Biochemist: How does a small protein grip a surface where greasy side chains lie among charged and polar groups that water already satisfies? Our target is a DNA packaging protein, and our binder is an 85-residue minibinder.

The target sequence is: MTAFLEVDAELKRTLGFLPDDESLDPQSSARMDSILKAAELYVQNAIGKNDKFYQSDEIKPLYKLACFAITANWFNHPSSAPSSTTAMSLIGQMRGSFDLYESEDQKNGSTSECGSTKPSN

The starting binder is: QSFPYVHFSEKTLPFLVRLFKELKAESVKKFMEENKGASEDEFVRKARKFMQENSDNDDIQQLMVIVRFIFLTNKEFFLRLLRAL

The predicted pose of the binder on its target:
């Protein structure tokens, strides 16, 4: 699975850290990076593997919002499972779009290898 | 000045409106109204305090992450969302 997001100033400010905030030391930044990677794995496992899908203009912002919500929950609540109603709702929306995207891709994207379970070439 | 690298699709707005209604997020809406004119750093500081004051409310925590992100990355969409709520 491919990581599409990075811990940057945008994420840090979304989590409530200012540029000169002393509470964001190198160890906290490393923990945030690990949590973000875990959030990306969680979301992609819940929806499905398809790198092009997550990079599409329609999906990328929803994917980013879901990952950031999970990261914030995990970062601020290390002892609880990520329980984000917003993240779960965004995953559900993306799952519906993913099913449609996979259906359209099979019809459209290649020479239509129906009747065979052959992997891509 | 133009939209930053984060573009929100037309589907995102009604989804967020529905989510706010389902979570009964009136205090988040009030926070958005009170702070819509703040600078980015001011918004971050005020949001952090608001979230600390509501630390046992998961709905507020979840929505405030989204609201803060939208404010920081697409202020025009933030205002559009607030108007729709």
């Amino acid at each position: 699975m491919t990581a599409f997001l990075e811990v940057d100033a945008e994420l840090k400010r979304t989590l409530g850290f200012l540029p000169d905030d002393e509470s964001l030391d190198p160890q906290s930044s490393a923990r945030m990076d690990s949590i973000l990677k875990a959030a990306e794995l969680y979301v992609q496992n819940a929806i499905g593997k398809n790198d092009k899908f997550y990079q599409s203009d329609e999906i990328k912002p929803l994917y980013k919002l879901a990952c950031f919500a999970i990261t914030a929950n995990w970062f601020n609540h290390p002892s609880s499972a990520p329980s984000s109603t917003t993240a779960m709702s965004l995953i559900g929306q993306m799952r519906g779009s993913f099913d449609l995207y996979e259906s359209e891709d099979q019809k459209n994207g290649s020479t239509s290898e129906c009747g065979s379970t052959k992997p891509s070439n | 000045q133009s939209f930053p690298y984060v573009h929100f699709s037309e589907k995102t707005l009604p989804f967020l409106v529905r989510l706010f209604k389902e979570l009964k997020a009136e205090s988040v809406k009030k926070f958005m109204e009170e702070n819509k004119g703040a600078s980015e750093d001011e918004f971050v500081r005020k949001a952090r305090k608001f979230m600390q004051e509501n630390s046992d409310n998961d709905d507020i925590q979840q929505l405030m992450v989204i609201v803060r992100f939208i404010f920081l990355t697409n202020k025009e969409f933030f205002l559009r969302l607030l108007r729709a709520l």

Structural biologist: It has to cover the nonpolar surface while offering partners to any polar groups it buries. All structures and binding effects here are computed, and confirming them would take experiments. Each design is built on, and compared with, the best so far, called the reference.

Biochemist: What does L19I do in the binder's first helix?

Structural biologist: It ranks about level with the start, which remains the reference. L19 rests against target T86. Isoleucine is similarly greasy but branches nearer the backbone, and with no reliable pose its contacts are unknown.

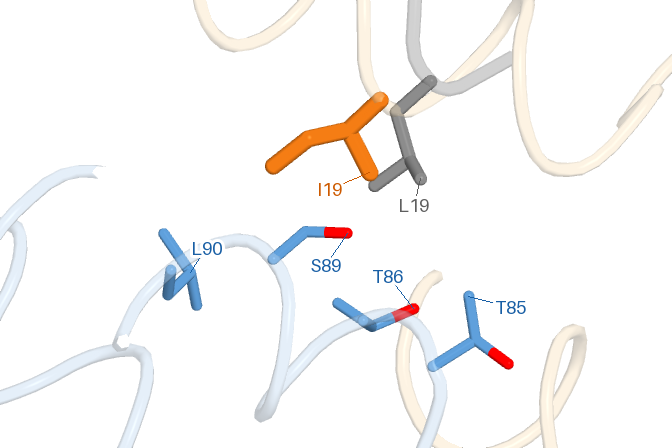
L19I is shown with the old side chain gray, the new one orange, and target T85, T86, S89 and L90 blue. In every panel, a dashed line is a polar contact in that particular model; the description keeps to bonds found in a majority of the models.

Biochemist: And V44L, in helix 3?

Structural biologist: The ranking hardly moves, so valine stays. It lies against target G16 and L18. Leucine adds a carbon, but the modelled complex is too uncertain to place it.

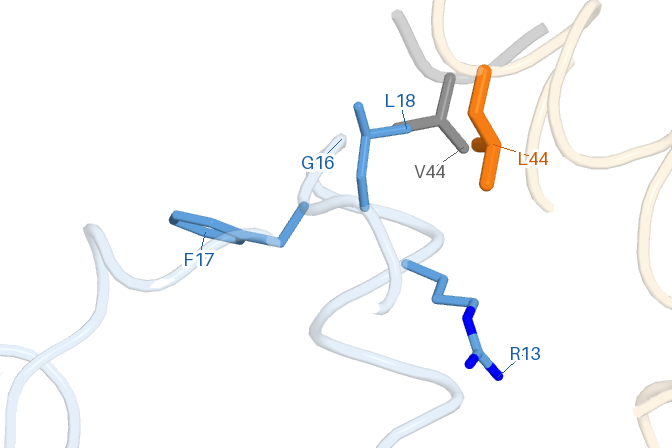
V44L is shown beside target R13, G16, F17 and L18.

Biochemist: What about Q61E, in helix 4?

Structural biologist: That is a large predicted gain, and it becomes the reference. Q61 has no consistent partner, whereas E61 hydrogen-bonds to target N76 and H77. The side chains are nearly the same size, so the benefit probably comes from the carboxylate being a stronger acceptor than the amide.

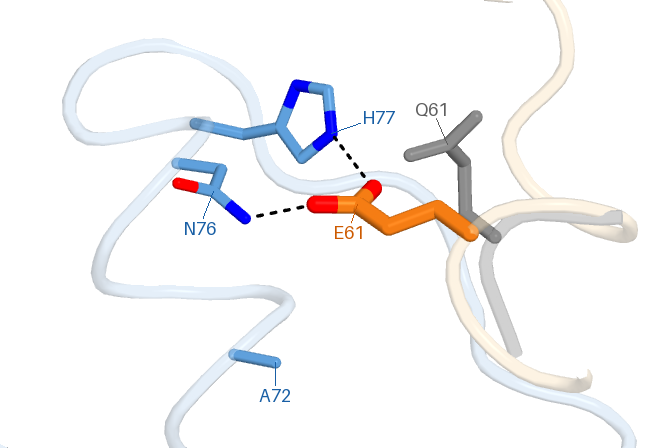
Q61E is shown with target A72, N76 and H77.

Biochemist: How does R68V fare, further along that helix?

Structural biologist: It is superior by the score and is carried forward. R68 lies across target T14, L15 and G16, hydrogen-bonding to the backbone there; valine touches only T14. Binder helix 3 picks up packing on target R13, G16 and L18, though hydrogen bonds elsewhere disappear, including E61's to target N76. Perhaps arginine's bonds do not repay the cost of immobilizing and dehydrating it.

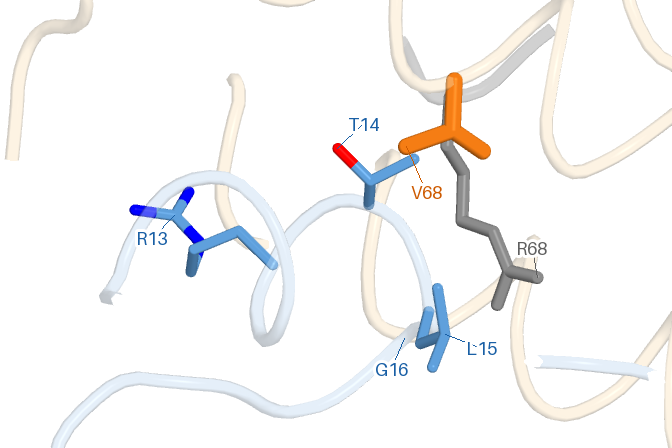
R68V is shown against target R13, T14, L15 and G16.

Biochemist: What happens with Q62M?

Structural biologist: It is computed to be roughly neutral, and glutamine stays. Both residues contact target A69, N73 and T86 from helix 4. Methionine also reaches target I70 and A87 but gives up the hydrogen bond to S84, and those effects may cancel.

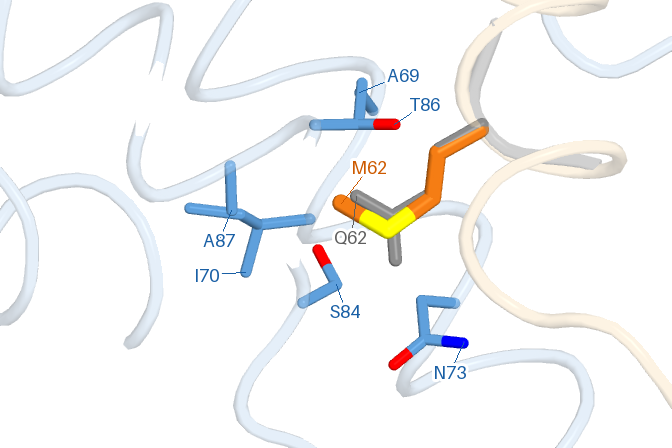
Q62M is shown among target A69, I70, N73, S84, T86 and A87.

Biochemist: And R48Y, back in helix 3?

Structural biologist: It ranks far lower. R48 lies on target G16 and F17, forms a salt bridge with D21 and hydrogen-bonds to S23. Tyrosine keeps only the G16 contact, suggesting that this target loop suits a long, positive donor. The binder also shifts, its F3 leaving target A9, E10 and R13 for F4.

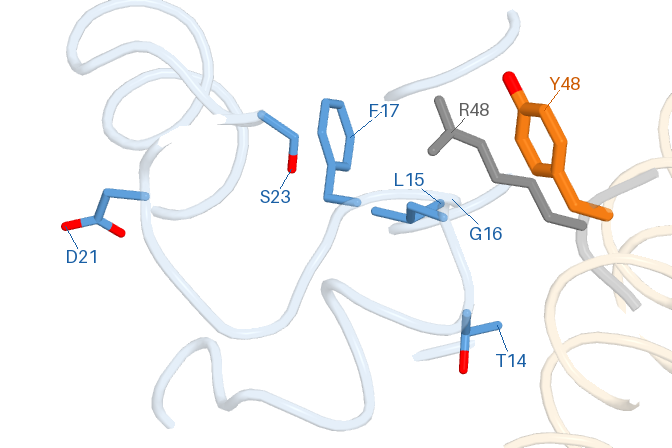
R48Y is shown near target G16, F17, D21 and S23.

Biochemist: What about F15I together with V65F?

Structural biologist: The pair is a large predicted loss. In the reference, F15 in helix 1 covers target S89, L90 and Q93, while V65 in helix 4 meets target F68 and A69. Isoleucine may leave a gap, or phenylalanine may crowd its site, but no dependable pose emerges and neither replacement is isolated.

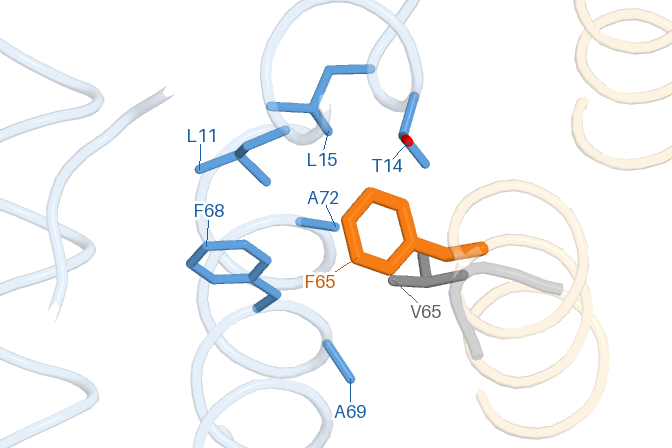
V65F is shown with target L11, T14, L15, F68, A69 and A72.

Biochemist: How does R48H compare with the reference?

Structural biologist: It is inferior by the score. Like tyrosine, histidine retains target G16 but loses F17, D21 and S23, and the binder shifts similarly. Being shorter and mostly neutral, it probably cannot stand in for arginine's salt bridge.

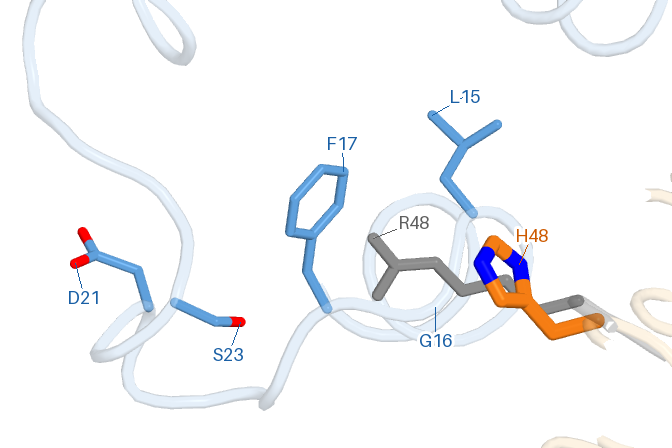
R48H is shown beside target G16, F17, D21 and S23.

Biochemist: What does the charge reversal E40R do?

Structural biologist: It is computed to be strongly unfavorable. E40, in helix 3, only grazes target R13, but charges act at a distance, so arginine could bring repulsion. That remains a guess without a trustworthy pose.

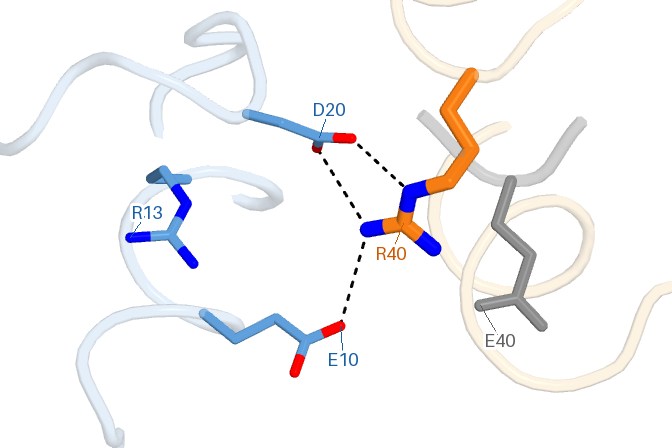
E40R is shown with target E10, R13 and D20.

Biochemist: And F15Y, which adds a hydroxyl?

Structural biologist: It ranks much lower. Tyrosine still touches target S89 and Q93 and adds a hydrogen bond to the S89 backbone, but loses L90. Nonpolar contact with that leucine seems worth more than the new bond.

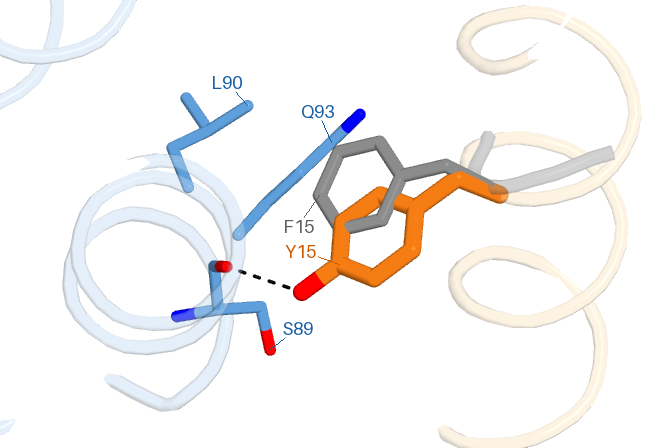
F15Y is shown against target S89, L90 and Q93.

Biochemist: What about D59T, early in helix 4?

Structural biologist: That is a predicted loss. D59 sits against target S84 and T85 and hydrogen-bonds with T85 and T86, including their backbone; threonine merely brushes T86. A target helix begins there, and its exposed backbone NH groups probably favor a carboxylate.

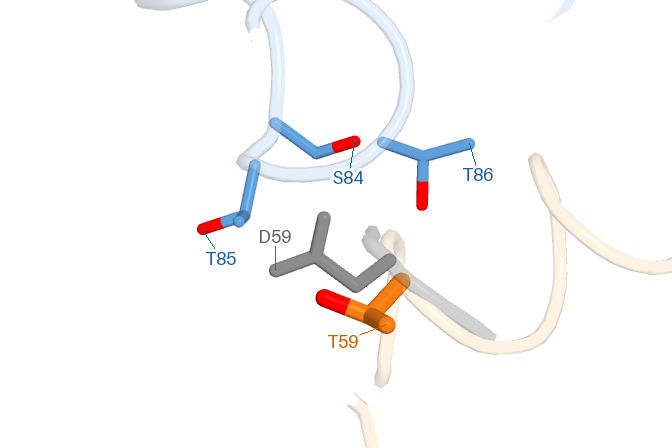
D59T is shown with target S84, T85 and T86.

Biochemist: How do the loop replacements Q1I and S55R fare together?

Structural biologist: They rank lower. Isoleucine loses Q1's faint contact with target R13, and R55 leans on target H77 where the S55 backbone makes a hydrogen bond in the reference. Losing that bond may matter, but either replacement could be responsible.

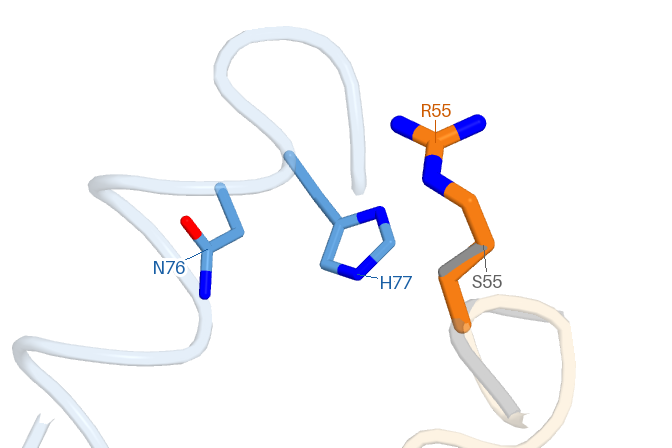
S55R is shown beside target N76 and H77.

Biochemist: And F15H with Q62Y?

Structural biologist: That design is far inferior by the score. H15 hydrogen-bonds to target E58 and Q93 and touches target L62, but leaves S89 and L90. Y62 spreads onto target I70 and A87 and hydrogen-bonds to N73 instead of S84, and the binder shifts. Losing target L90 echoes F15Y, although the blame cannot be divided here.

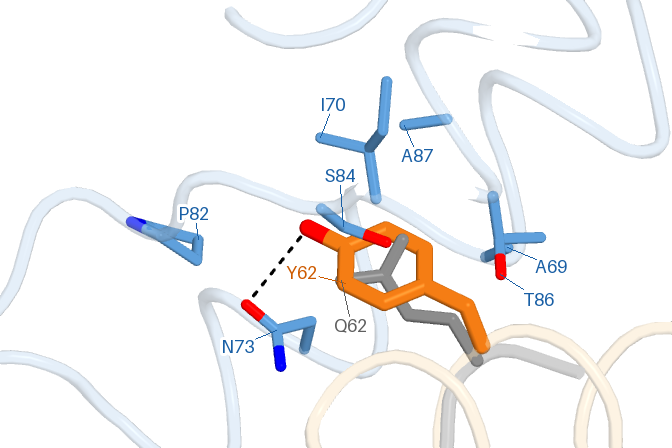
Q62Y is shown among target A69, I70, N73, S84, T86 and A87.

Biochemist: What does R45F do in helix 3?

Structural biologist: It is computed to be unfavorable. R45 just reaches target L18, while phenylalanine finds no lasting partner. The binder moves, its F3 trading target A9, E10 and R13 for F4 and L5. The small local change does not readily explain that rearrangement.

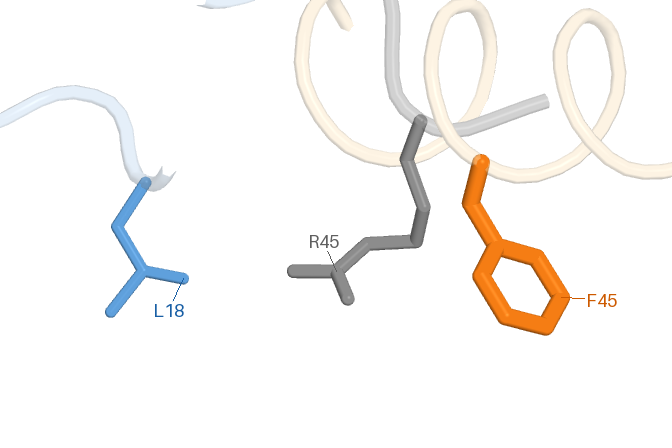
R45F is shown near target L18.

Biochemist: Suppose neighbors swap side chains, with E61Q and Q62E?

Structural biologist: The swap ranks lower. Q61 loses the hydrogen bond to target H77 and only skims N76, while E62 keeps the bond to target S84 but leaves N73. Net charge is unchanged, so placement appears to matter, consistent with Q61E alone.

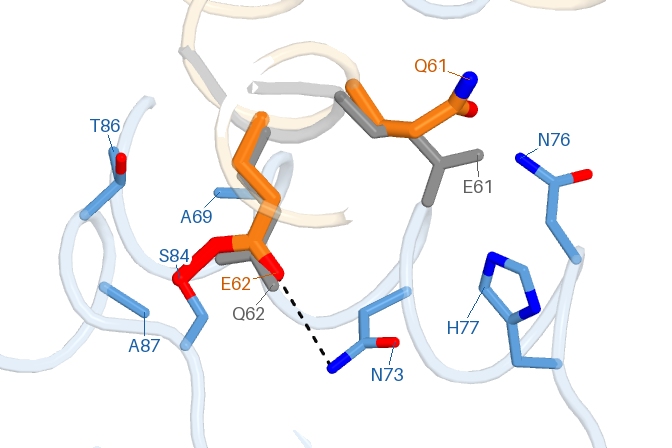
E61Q and Q62E are shown with target A69, N73, N76, H77, S84 and T86.

Biochemist: What about R18D with V44A?

Structural biologist: Together they give a large predicted loss. V44 nestles against target R13, G16 and L18, whereas alanine scarcely reaches R13 and G16. Lost packing is a plausible cause. Binder position 18, in helix 1, has no regular target contact either way, but its charge reversal could contribute.

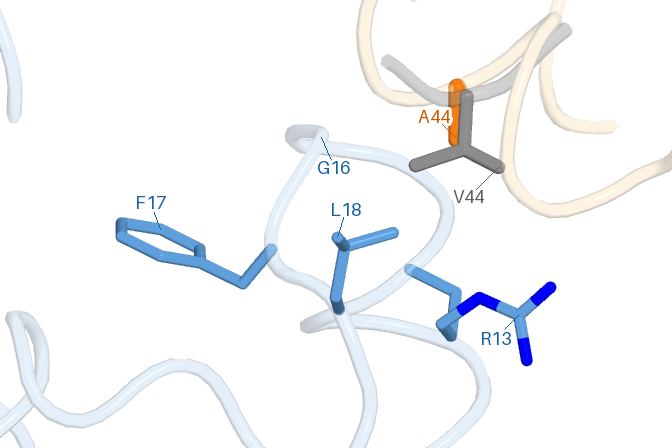
V44A is shown against target R13, G16, F17 and L18.

Biochemist: And V68E?

Structural biologist: It ranks far below the reference. Valine rests on target T14, while the glutamate design has no well-defined pose. The backbone carbonyls that accept arginine's hydrogen bonds at this site would probably be poor neighbors for a carboxylate.

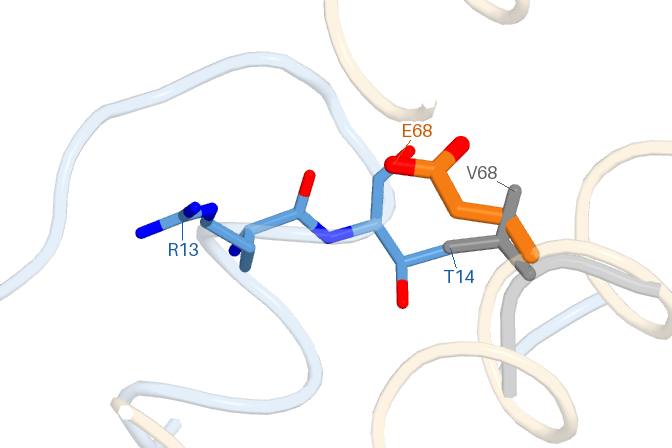
V68E is shown beside target R13 and T14.

Biochemist: What happens with P14D in helix 1 and V28I in helix 2?

Structural biologist: The pair ranks higher and joins the reference. Neither position consistently touches the target, before or after. Elsewhere, binder L63 gains contact with target T86, while binder M51, S55 and D59 lose interactions. These contacts do not explain the gain; an effect on the binder's own fold is possible, from either replacement.

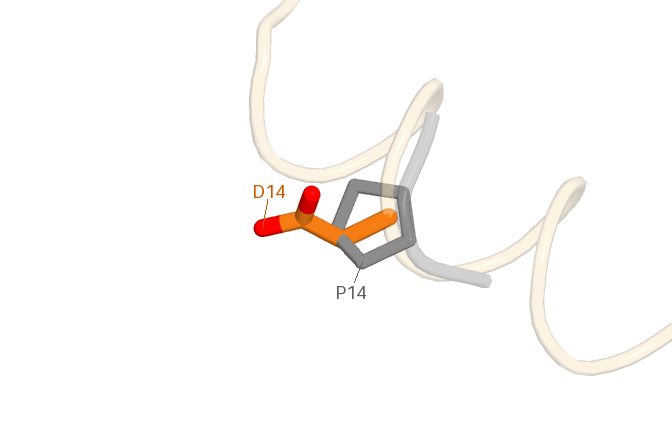
P14D is shown with no target residue close enough to draw.

Biochemist: How about D58F with V68S?

Structural biologist: It is essentially a tie, so the reference stands. D58, in helix 4, hydrogen-bonds to target N73; F58 does so through its backbone and lies against target H77 and P82. Serine keeps valine's contact with target T14. Both replacements may be tolerated, or their effects may offset.

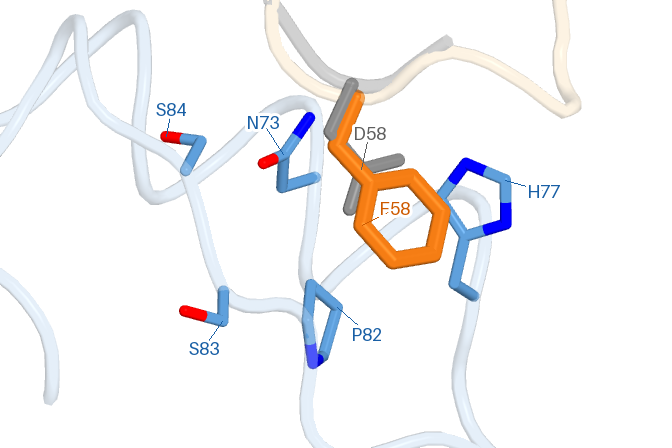
D58F is shown with target N73, H77, P82, S83 and S84.

Biochemist: Which design ranks highest overall?

Structural biologist: The one carrying P14D, V28I, Q61E and R68V. It ranks far above the start, and its interface is predicted with confidence.

Its sequence is: QSFPYVHFSEKTLDFLVRLFKELKAESIKKFMEENKGASEDEFVRKARKFMQENSDNDDIEQLMVIVVFIFLTNKEFFLRLLRAL

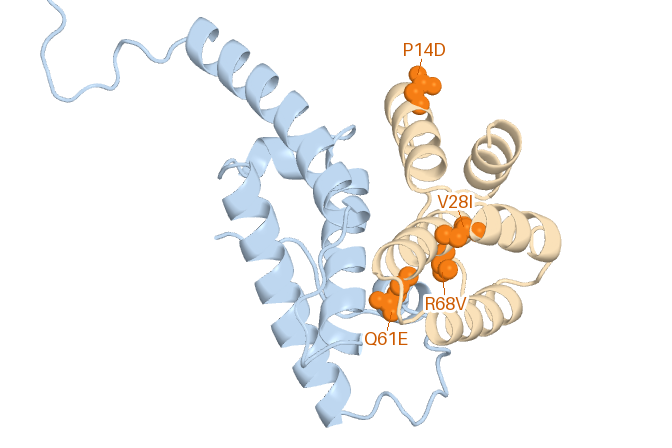
The final complex is shown with the target pale blue, the binder pale orange, and the side chains that differ from the start as orange spheres.

Biochemist: So what does this target want from a binder?

Structural biologist: The predictions favor a nonpolar center with carefully placed polar partners around it. Binder helix 4 supplies V65, I66 and F69 to the patch around target L65, F68 and A69. Carboxylates are favored at binder position 61, facing target N76 and H77, and at 59, facing target S84 to T86. Binder position 62 accepts glutamine or methionine, and 68 does best with a compact, uncharged residue beside target T14.

On the flanks, the models prefer binder F15 against target L90, an aliphatic side chain such as V44 against target G16 and L18, and R48 along the target loop at G16 and F17. Away from the interface, binder D14 and I28 are favored as a pair.

The predictions argue against tyrosine at binder position 15, arginine at 40, phenylalanine at 45, tyrosine or histidine at 48, threonine at 59 and glutamate at 68. They also suggest judging each new hydrogen bond against the packing it displaces.